# Mutations in a minibinder against a Paspalum vaginatum IBR domain-containing protein

The target was an IBR domain-containing protein from Paspalum vaginatum, or possibly one domain of it.

Target sequence: MPSSPEMSVFRLRLNQELLDCASCARIIQPDKYNYKAHACPLCSRGQFYCGICMSDHSCLQVPLVHVSYSLLNDIIAHMKFKCNCKKYFPYCEFQDHWRKCQSAKYFTNRGPACVWKCTLETSFLECSKCKGLIQPPVFLLQFRDRLICSACYRPDVGTYRHCTEVEDLLQGIMVKCVACKQYLPFSTLGPHQLCDCPESKLQNIAVGLSARIKFYAQAPPKQPLQLFVPHRPVTRSRKRVLLTDGSTIDK

Starting binder sequence: SAEEAEQLLKEKLAKLSPEQKEEAKKVIAEYDPDTDDEEAIDKFDDKVFKIIGVDKKSEDGQKILGVINNYIYWADMYTGDNSELLALVN

Predicted structure:
């Protein structure tokens, strides 16, 4: 069944470093073969590598050549990022727009550096079977590139793998709880709405525990201290500039 | 520079009459920094630039717009309200 007629988006926040290669700091470019996001299935902890650095990654002495990251990169490509000119752009267009935006050239970073606001259509993080919110553990139905939640995971009747790369993405993002208006770590949204959000209890909103209810999140992020804790002078302005080969420079 | 643009905004706000300052405070306090409603965004911008008497499309208007947008971005991302922008009005 299609989702409710009120198509909706997650309202997300993330550290821009999440979408930089953890090894070389180049901006991940999901539409470029050598610069797509990859995750190390053995040691990744919410970090991504470009294709070049992934091939040289030392903890993979035997490369996992059969792992497809197409769904991860499709998700990243459909994130729409907010410029301070108040408009949203798909990720690849956002990097180019930010460099050229007249309104943005007078930008002064007044908070922790490198936090972005973005949206993602909720359909990208729904279980393909029950349409419930995807929460870790996340599974991928092989050969279909479809996300499956743990409740719908049936290894006896299908070919699945643990989709750790999407879990790594979810680990690095905050999401707004629509009931209480606070941003919180994405992986905690389901428990938050069931147990810790009084407004959600009144609205009968359940995420990840009910296949029949669509859901937004809103709570302040609490997961990574680096995302929202200024541990460096917050007035230091440093903006990444996208290079044609996918690398970045400071402005 | 961003510092010069911020000073320009402060100067325009300082020249406002008491009635204009109260109107500006109301417009700013009522504005939801997390909004994505294009009509609400346009109305906010139009009201503010009408109050301060600056053409939004001018060079000075674009500088001031960038500074205001930065304050709104900060309010959206970290504080949840427009108190820092309000403080500029006095």
């Amino acid at each position: 069944m299609p989702s409710s007629p009120e198509m909706s988006v997650f309202r997300l926040r993330l550290n821009q470093e999440l979408l930089d290669c953890a090894s070389c700091a180049r901006i991940i470019q999901p539409d470029k073969y050598n610069y797509k996001a990859h995750a190390c299935p053995l040691c990744s902890r919410g970090q991504f590598y470009c294709g070049i650095c992934m091939s040289d990654h030392s903890c993979l002495q035997v490369p996992l050549v059969h792992v497809s990251y197409s769904l991860l990169n499709d998700i990243i490509a459909h994130m729409k990022f907010k410029c301070n000119c108040k408009k949203y752009f798909p990720y690849c267009e956002f990097q180019d727009h930010w460099r050229k935006c007249q309104s943005a050239k007078y930008f002064t970073n007044r908070g922790p550096a490198c936090v972005w606001k973005c949206t993602l259509e909720t359909s990208f993080l729904e279980c393909s079977k029950c349409k419930g919110l995807i929460q870790p553990p996340v599974f991928l139905l092989q050969f279909r590139d479809r996300l499956i939640c743990s409740a719908c995971y049936r290894p006896d009747v299908g070919t699945y793998r643990h989709c750790t790369e999407v879990e790594d993405l979810l680990q690095g993002i905050m999401v707004k709880c629509v009931a209480c208006k606070q941003y919180l770590p994405f992986s905690t949204l389901g428990p938050h709405q069931l147990c810790d959000c009084p407004e959600s209890k009144l609205q009968n909103i359940a995420v990840g525990l009910s296949a029949r209810i669509k859901f937004y999140a809103q709570a302040p992020p609490k997961q990574p201290l680096q995302l929202f804790v200024p541990h460096r002078p917050v007035t230091r302005s440093r903006k990444r500039v996208l290079l044609t080969d996918g690398s970045t420079i400071d402005k | 520079s961003a510092e010069e643009a911020e000073q320009l905004l402060k100067e325009k706000l300082a020249k406002l009459s008491p009635e204009q300052k109260e109107e500006a405070k109301k417009v700013i306090a009522e504005y939801d920094p997390d909004t994505d409603d294009e009509e609400a965004i346009d109305k906010f911008d139009d009201k503010v630039f009408k109050i301060i008497g600056v053409d939004k499309k001018s060079e000075d208007g674009q500088k001031i717009l960038g500074v205001i947008n930065n304050y709104i971005y900060w309010a959206d991302m970290y504080t949840g309200d427009n108190s820092e922008l309000l403080a500029l009005v006095n």

All structures and binding outcomes below came from prediction rather than measurement.

## D45N and L65Q

The first design changed binder D to N at position 45 and L to Q at position 65. D45, in helix 3, had formed a salt bridge with target K86, while L65, in helix 4, had no stable target contact.

Predicted affinity fell, and the starting design remained the reference, the best binder so far. Neither new residue engaged the target, and binder N69 and N70 lost hydrogen bonds to target K86 and T108, respectively. Losing the salt bridge was a plausible cause, although the two mutations were not separated.

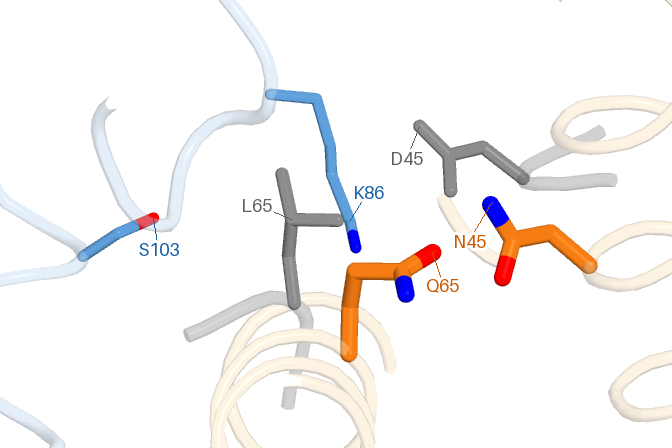
D45N and L65Q with target K86 and S103, showing old side chains in gray, new ones in orange and target residues in blue. In every panel, a dashed line is a polar contact in that particular model; the text follows the consensus of the predictions, so the two can differ.

## G66A

G to A at position 66 added a methyl group in binder helix 4, where the glycine had only grazed target S103 and Y106.

The mutation was predicted to be tolerated but was not kept. A66 packed against both residues, while binder N70 exchanged its contacts with target T108 for hydrogen bonds to N84 and Y106. The added packing brought no evident net gain.

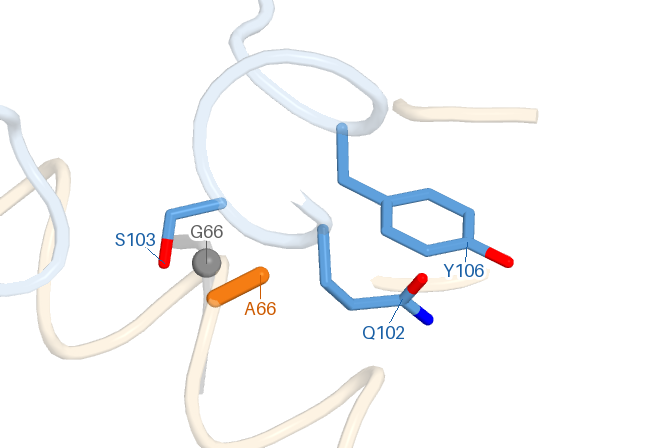
G66A beside target Q102, S103 and Y106.

## Y73R

Binder Y73, in helix 4, had packed against target F107 and hydrogen-bonded to the V115 backbone. This design changed Y to R at position 73.

Predicted affinity held steady, and the reference stood. R73 preserved both interactions, suggesting that a long side chain with a polar tip could stand in for the aromatic one.

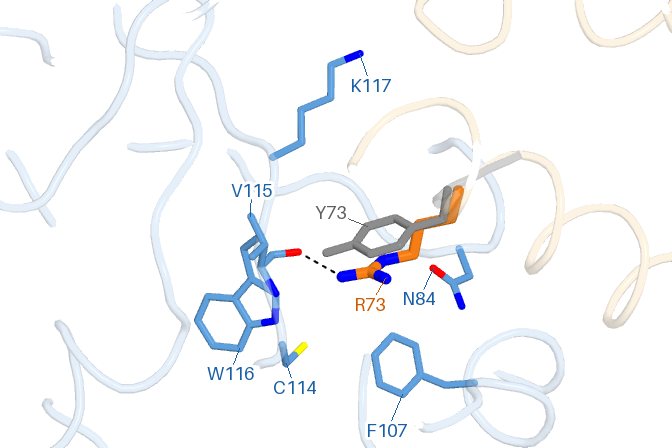
Y73R among target N84, F107, V115 and K117.

## D45E and D76N

The binder received D to E at position 45 and D to N at position 76. D45 had paired with target K86. D76, in helix 4, had formed salt bridges with target R13 and K117 and packed against K117.

The pair was predicted to be damaging and was discarded. E45 made no lasting contact despite retaining the charge, perhaps because its extra methylene misplaced the carboxylate. N76 hydrogen-bonded to R13 but lost both salt bridges. Either mutation could have contributed.

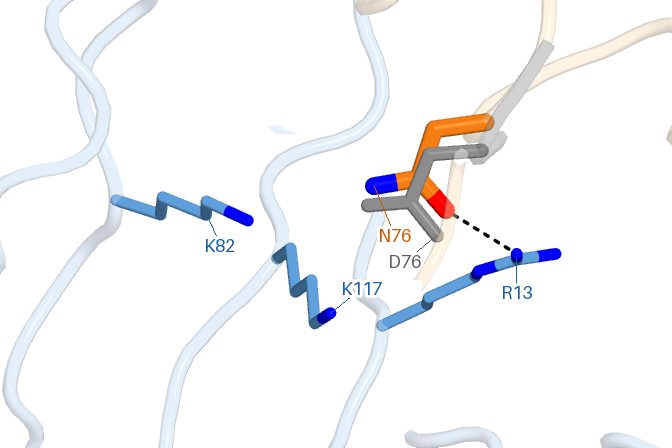
D76N near target R13, K82 and K117.

## A24L and K47E

A to L at position 24 and K to E at position 47 altered binder helices 2 and 3. Neither original residue had consistently touched the target.

Predicted affinity was essentially unchanged, and neither mutation was retained. Both new side chains also stayed off the interface, which probably explained why added bulk and a charge reversal mattered so little.

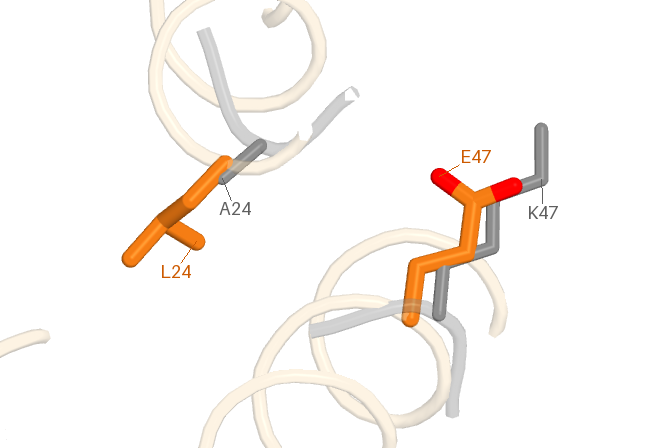
A24L and K47E, with no target residue close enough to draw.

## I41Q

This design changed I to Q at position 41 in binder helix 3, where the isoleucine had packed against target K86.

Predicted affinity rose, making this design the reference. Q41 still packed against K86. Elsewhere, binder Y73 gained packing against target N84, while N69 and N70 lost their hydrogen bonds to target K86 and T108. A polar amide may have suited the lysine's surroundings better than a branched hydrocarbon, but the contacts did not clearly explain the gain.

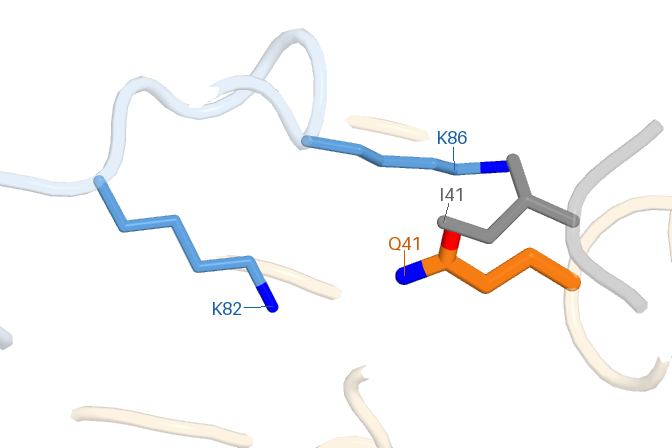
I41Q beside target K82 and K86.

## A2V

Binder A2, in helix 1, had rested against target Y106. It was enlarged by changing A to V at position 2.

The mutation was predicted to be advantageous and joined I41Q in the reference. V2 reached target T108 as well as Y106, and binder N70 recovered its hydrogen bond to the T108 backbone. Binder D34 gained a salt bridge with target R11, while D36 lost one with K82. Valine may have fitted the surface around Y106 more closely.

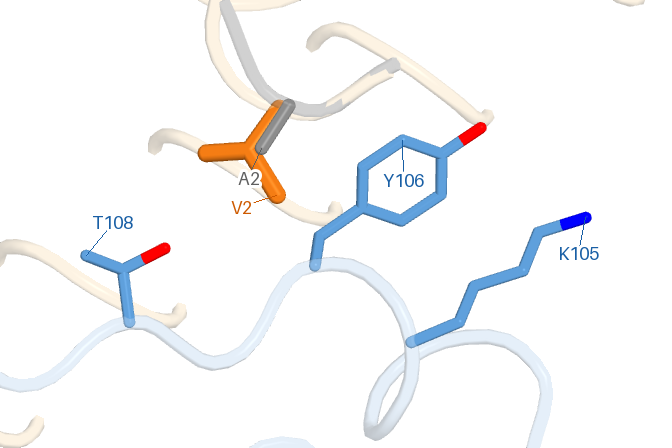
A2V with target K105, Y106 and T108, the old binder superimposed on the new pose.

## D34Q and Y73T

This design combined D to Q at position 34 with Y to T at position 73. Binder D34, in a loop, had formed salt bridges with target R11, K117 and K176. Y73 had packed against target K82, C83, N84, F107 and K117.

Predicted affinity fell sharply, and both mutations were dropped. Q34 only brushed R13, K117 and K176. T73 hydrogen-bonded to N84 but packed against F107 alone, and neighboring binder W74 lost contacts with target F107, T108 and N109. Lost charge pairing and reduced packing were both likely causes, with their shares unresolved.

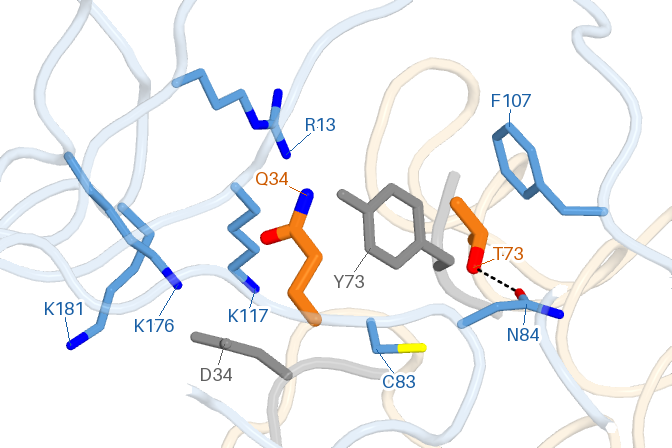
D34Q and Y73T with target R13, N84, F107, K117 and K176.

## Y78E and T79S

Y to E at position 78 and T to S at position 79 altered the loop after binder helix 4. Y78 had packed against target R13, G111, P112 and V115 and hydrogen-bonded to the A113 backbone. T79 had lain at the edge of target Q182.

Together the mutations were predicted to be advantageous, and both entered the reference. E78 gave up the tyrosine's contacts for a salt bridge with target R110, binder Y71 stopped packing against R110, and S79 had no stable contact. The new charge pair may have outweighed the lost packing, although neither mutation was tested alone.

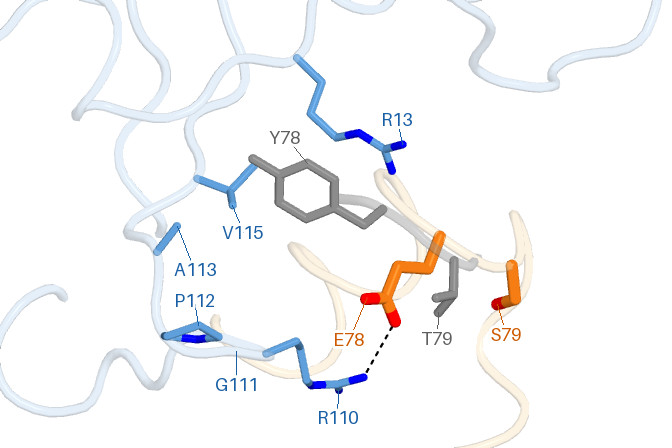
Y78E and T79S near target R13, R110, P112 and V115.

## K50D and Q62I

The binder was changed from K to D at position 50 and from Q to I at position 62. K50, in helix 3, had made no persistent contact, and Q62, in helix 4, had only skimmed target Q102 and Y106.

Both were predicted to be tolerated in combination, leaving the reference in place. D50 stayed off the target and I62 remained marginal, probably too peripheral to bury its hydrophobic surface.

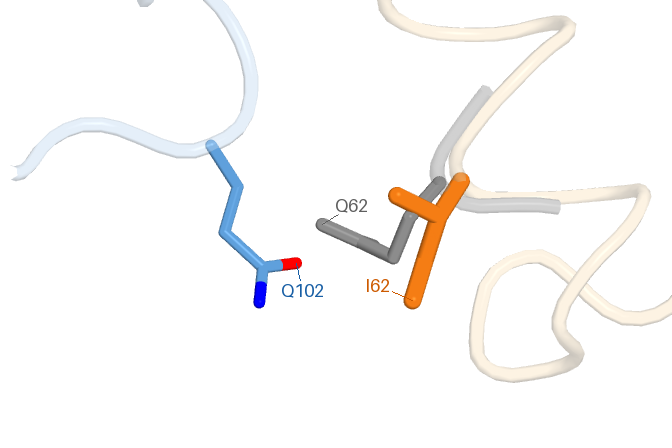
Q62I near target Q102.

## N70I

N to I at position 70 replaced a binder helix 4 residue that had packed against target F107 and hydrogen-bonded to the T108 backbone.

The mutation was predicted to be strongly damaging and was rejected. I70 still touched F107 but lacked the hydrogen bond, and the pose shifted, separating binder A5 from target Y106 and Y73 from N84. Earlier designs had lost that bond without a predicted penalty, so a poor fit of the branched, nonpolar side chain probably contributed.

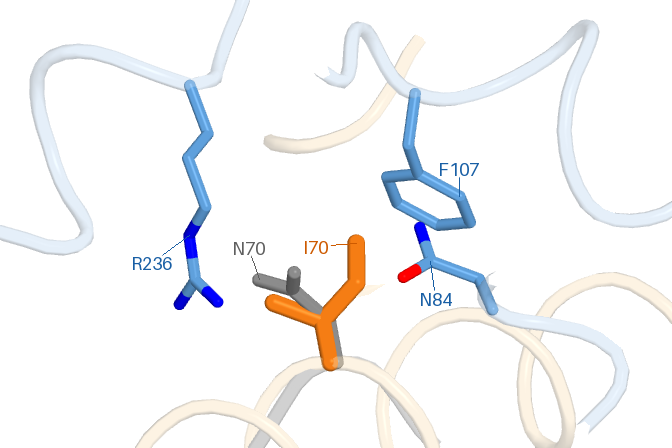
N70I with target N84, F107 and R236, the old binder superimposed on the new pose.

## D76N

D to N at position 76 was now tested alone. In the current reference, binder D76 had packed against target K117 and formed salt bridges with K117 and K176.

A large fall in predicted affinity followed, and D76 was retained. N76 had no stable target contact, and binder D34 lost its hold on target R11. Because asparagine is nearly the same shape as aspartate, the missing negative charge was the likely cause.

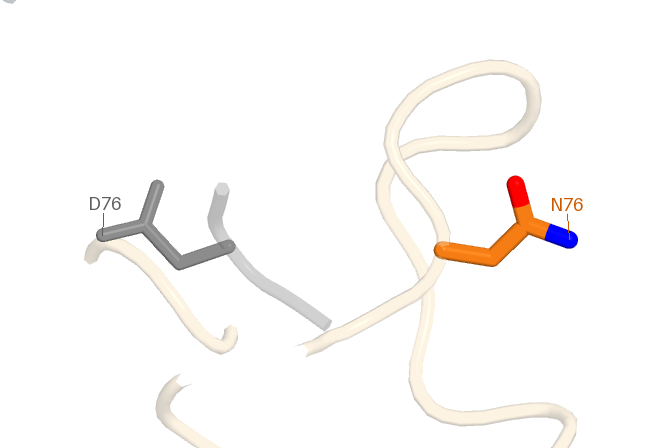
D76N with the old binder superimposed on the new pose and no target residue close enough to draw.

## I52L

I to L at position 52 changed a binder helix 3 residue with no regular target contact.

Predicted affinity stayed level, and the mutation was not adopted. L52 also lay outside the interface, as expected for so conservative an exchange.

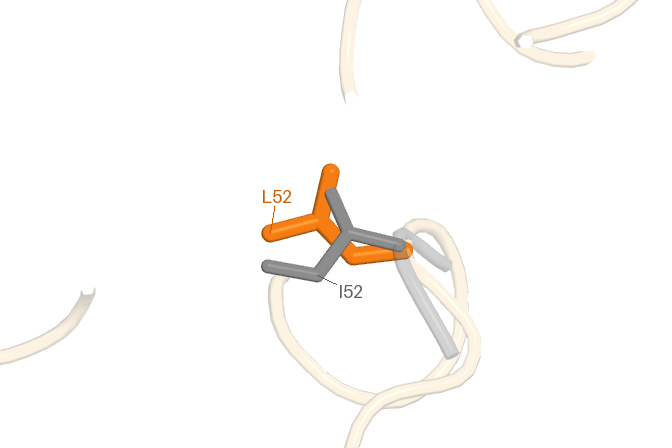
I52L, with no target residue within drawing range.

## S1G and K15A

This design changed S to G at position 1 and K to A at position 15. Binder S1 had lightly touched target Y106, while K15, in helix 1, had not engaged the target.

The pair was predicted to be tolerated and was not carried forward. G1 kept the glancing contact and A15 made none, suggesting that neither original side chain contributed much.

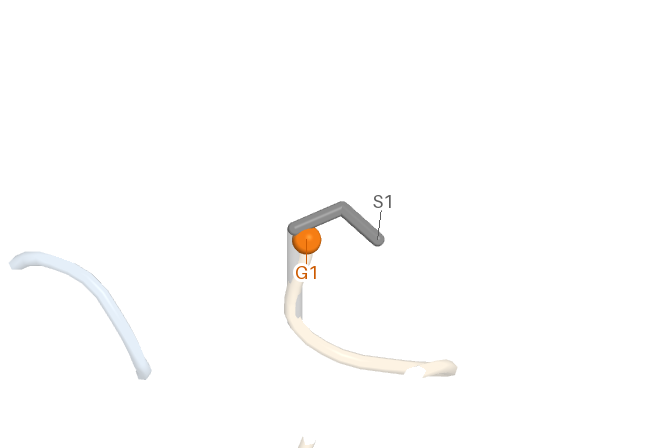
S1G, shown without target residues because none lay close enough.

## V2I and Q41V

V to I at position 2 was combined with Q to V at position 41. In the reference, binder V2 had packed against target Y106, and Q41 against K86.

Predicted affinity fell, so the reference was kept. Both new residues retained those partners. Binder D36 lost its hydrogen bond to target Y88, while P33 and N69 gained bonds to target K82 and K86. The result fitted a preference for glutamine over branched hydrocarbons at position 41, but excess bulk at position 2 could not be excluded.

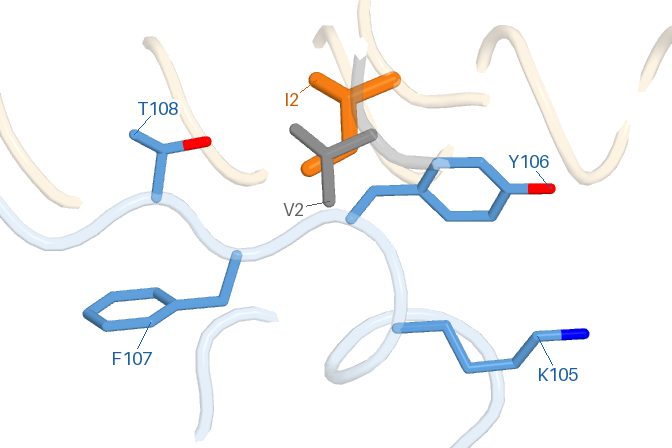
V2I beside target K105, Y106, F107 and T108.

## Final design

The best design carried A2V, I41Q, Y78E and T79S. Its predicted affinity was far above that of the starting binder, and its interface was modelled with confidence.

Final binder sequence: SVEEAEQLLKEKLAKLSPEQKEEAKKVIAEYDPDTDDEEAQDKFDDKVFKIIGVDKKSEDGQKILGVINNYIYWADMESGDNSELLALVN

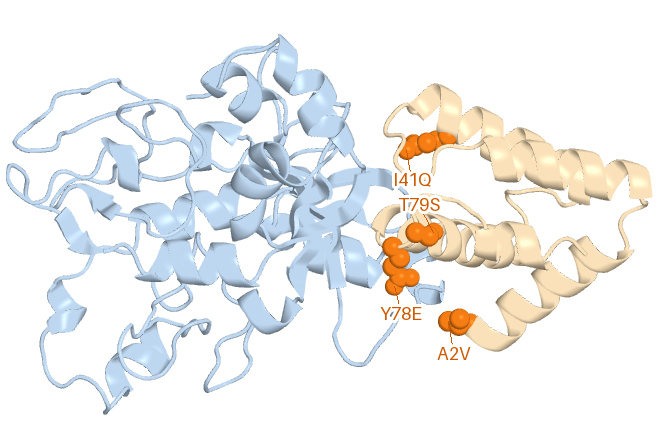
The final complex, with the target in pale blue, the binder in pale orange and side chains that differ from the start as orange spheres.

## What the predictions favored

The predictions favored acidic binder residues facing the target's basic side chains: D34 and D76 at K117 and K176, D34 and D36 at R11, D45 at K86, and E78 and E84 at R110. The evidence was most direct for D76. Positions 34, 45 and 78 were changed only in pairs, and 36 and 84 were never varied.

Binder helix 4 supplied much of the packing. The predictions favored asparagine at position 70 and a long side chain, tyrosine or arginine, at 73, both against target F107. The untested W74 and M77 covered the region around target V115. Valine at position 2 suited target Y106, and glutamine at 41 suited K86.

The changes to avoid, by these predictions, were neutralizing D76 and placing isoleucine at 70. Less certainly, they included neutralizing D34, altering the charge or length of D45, shortening Y73 and putting a branched hydrocarbon at 41. Mutations at or beyond the edge of the interface offered no clear predicted benefit on their own.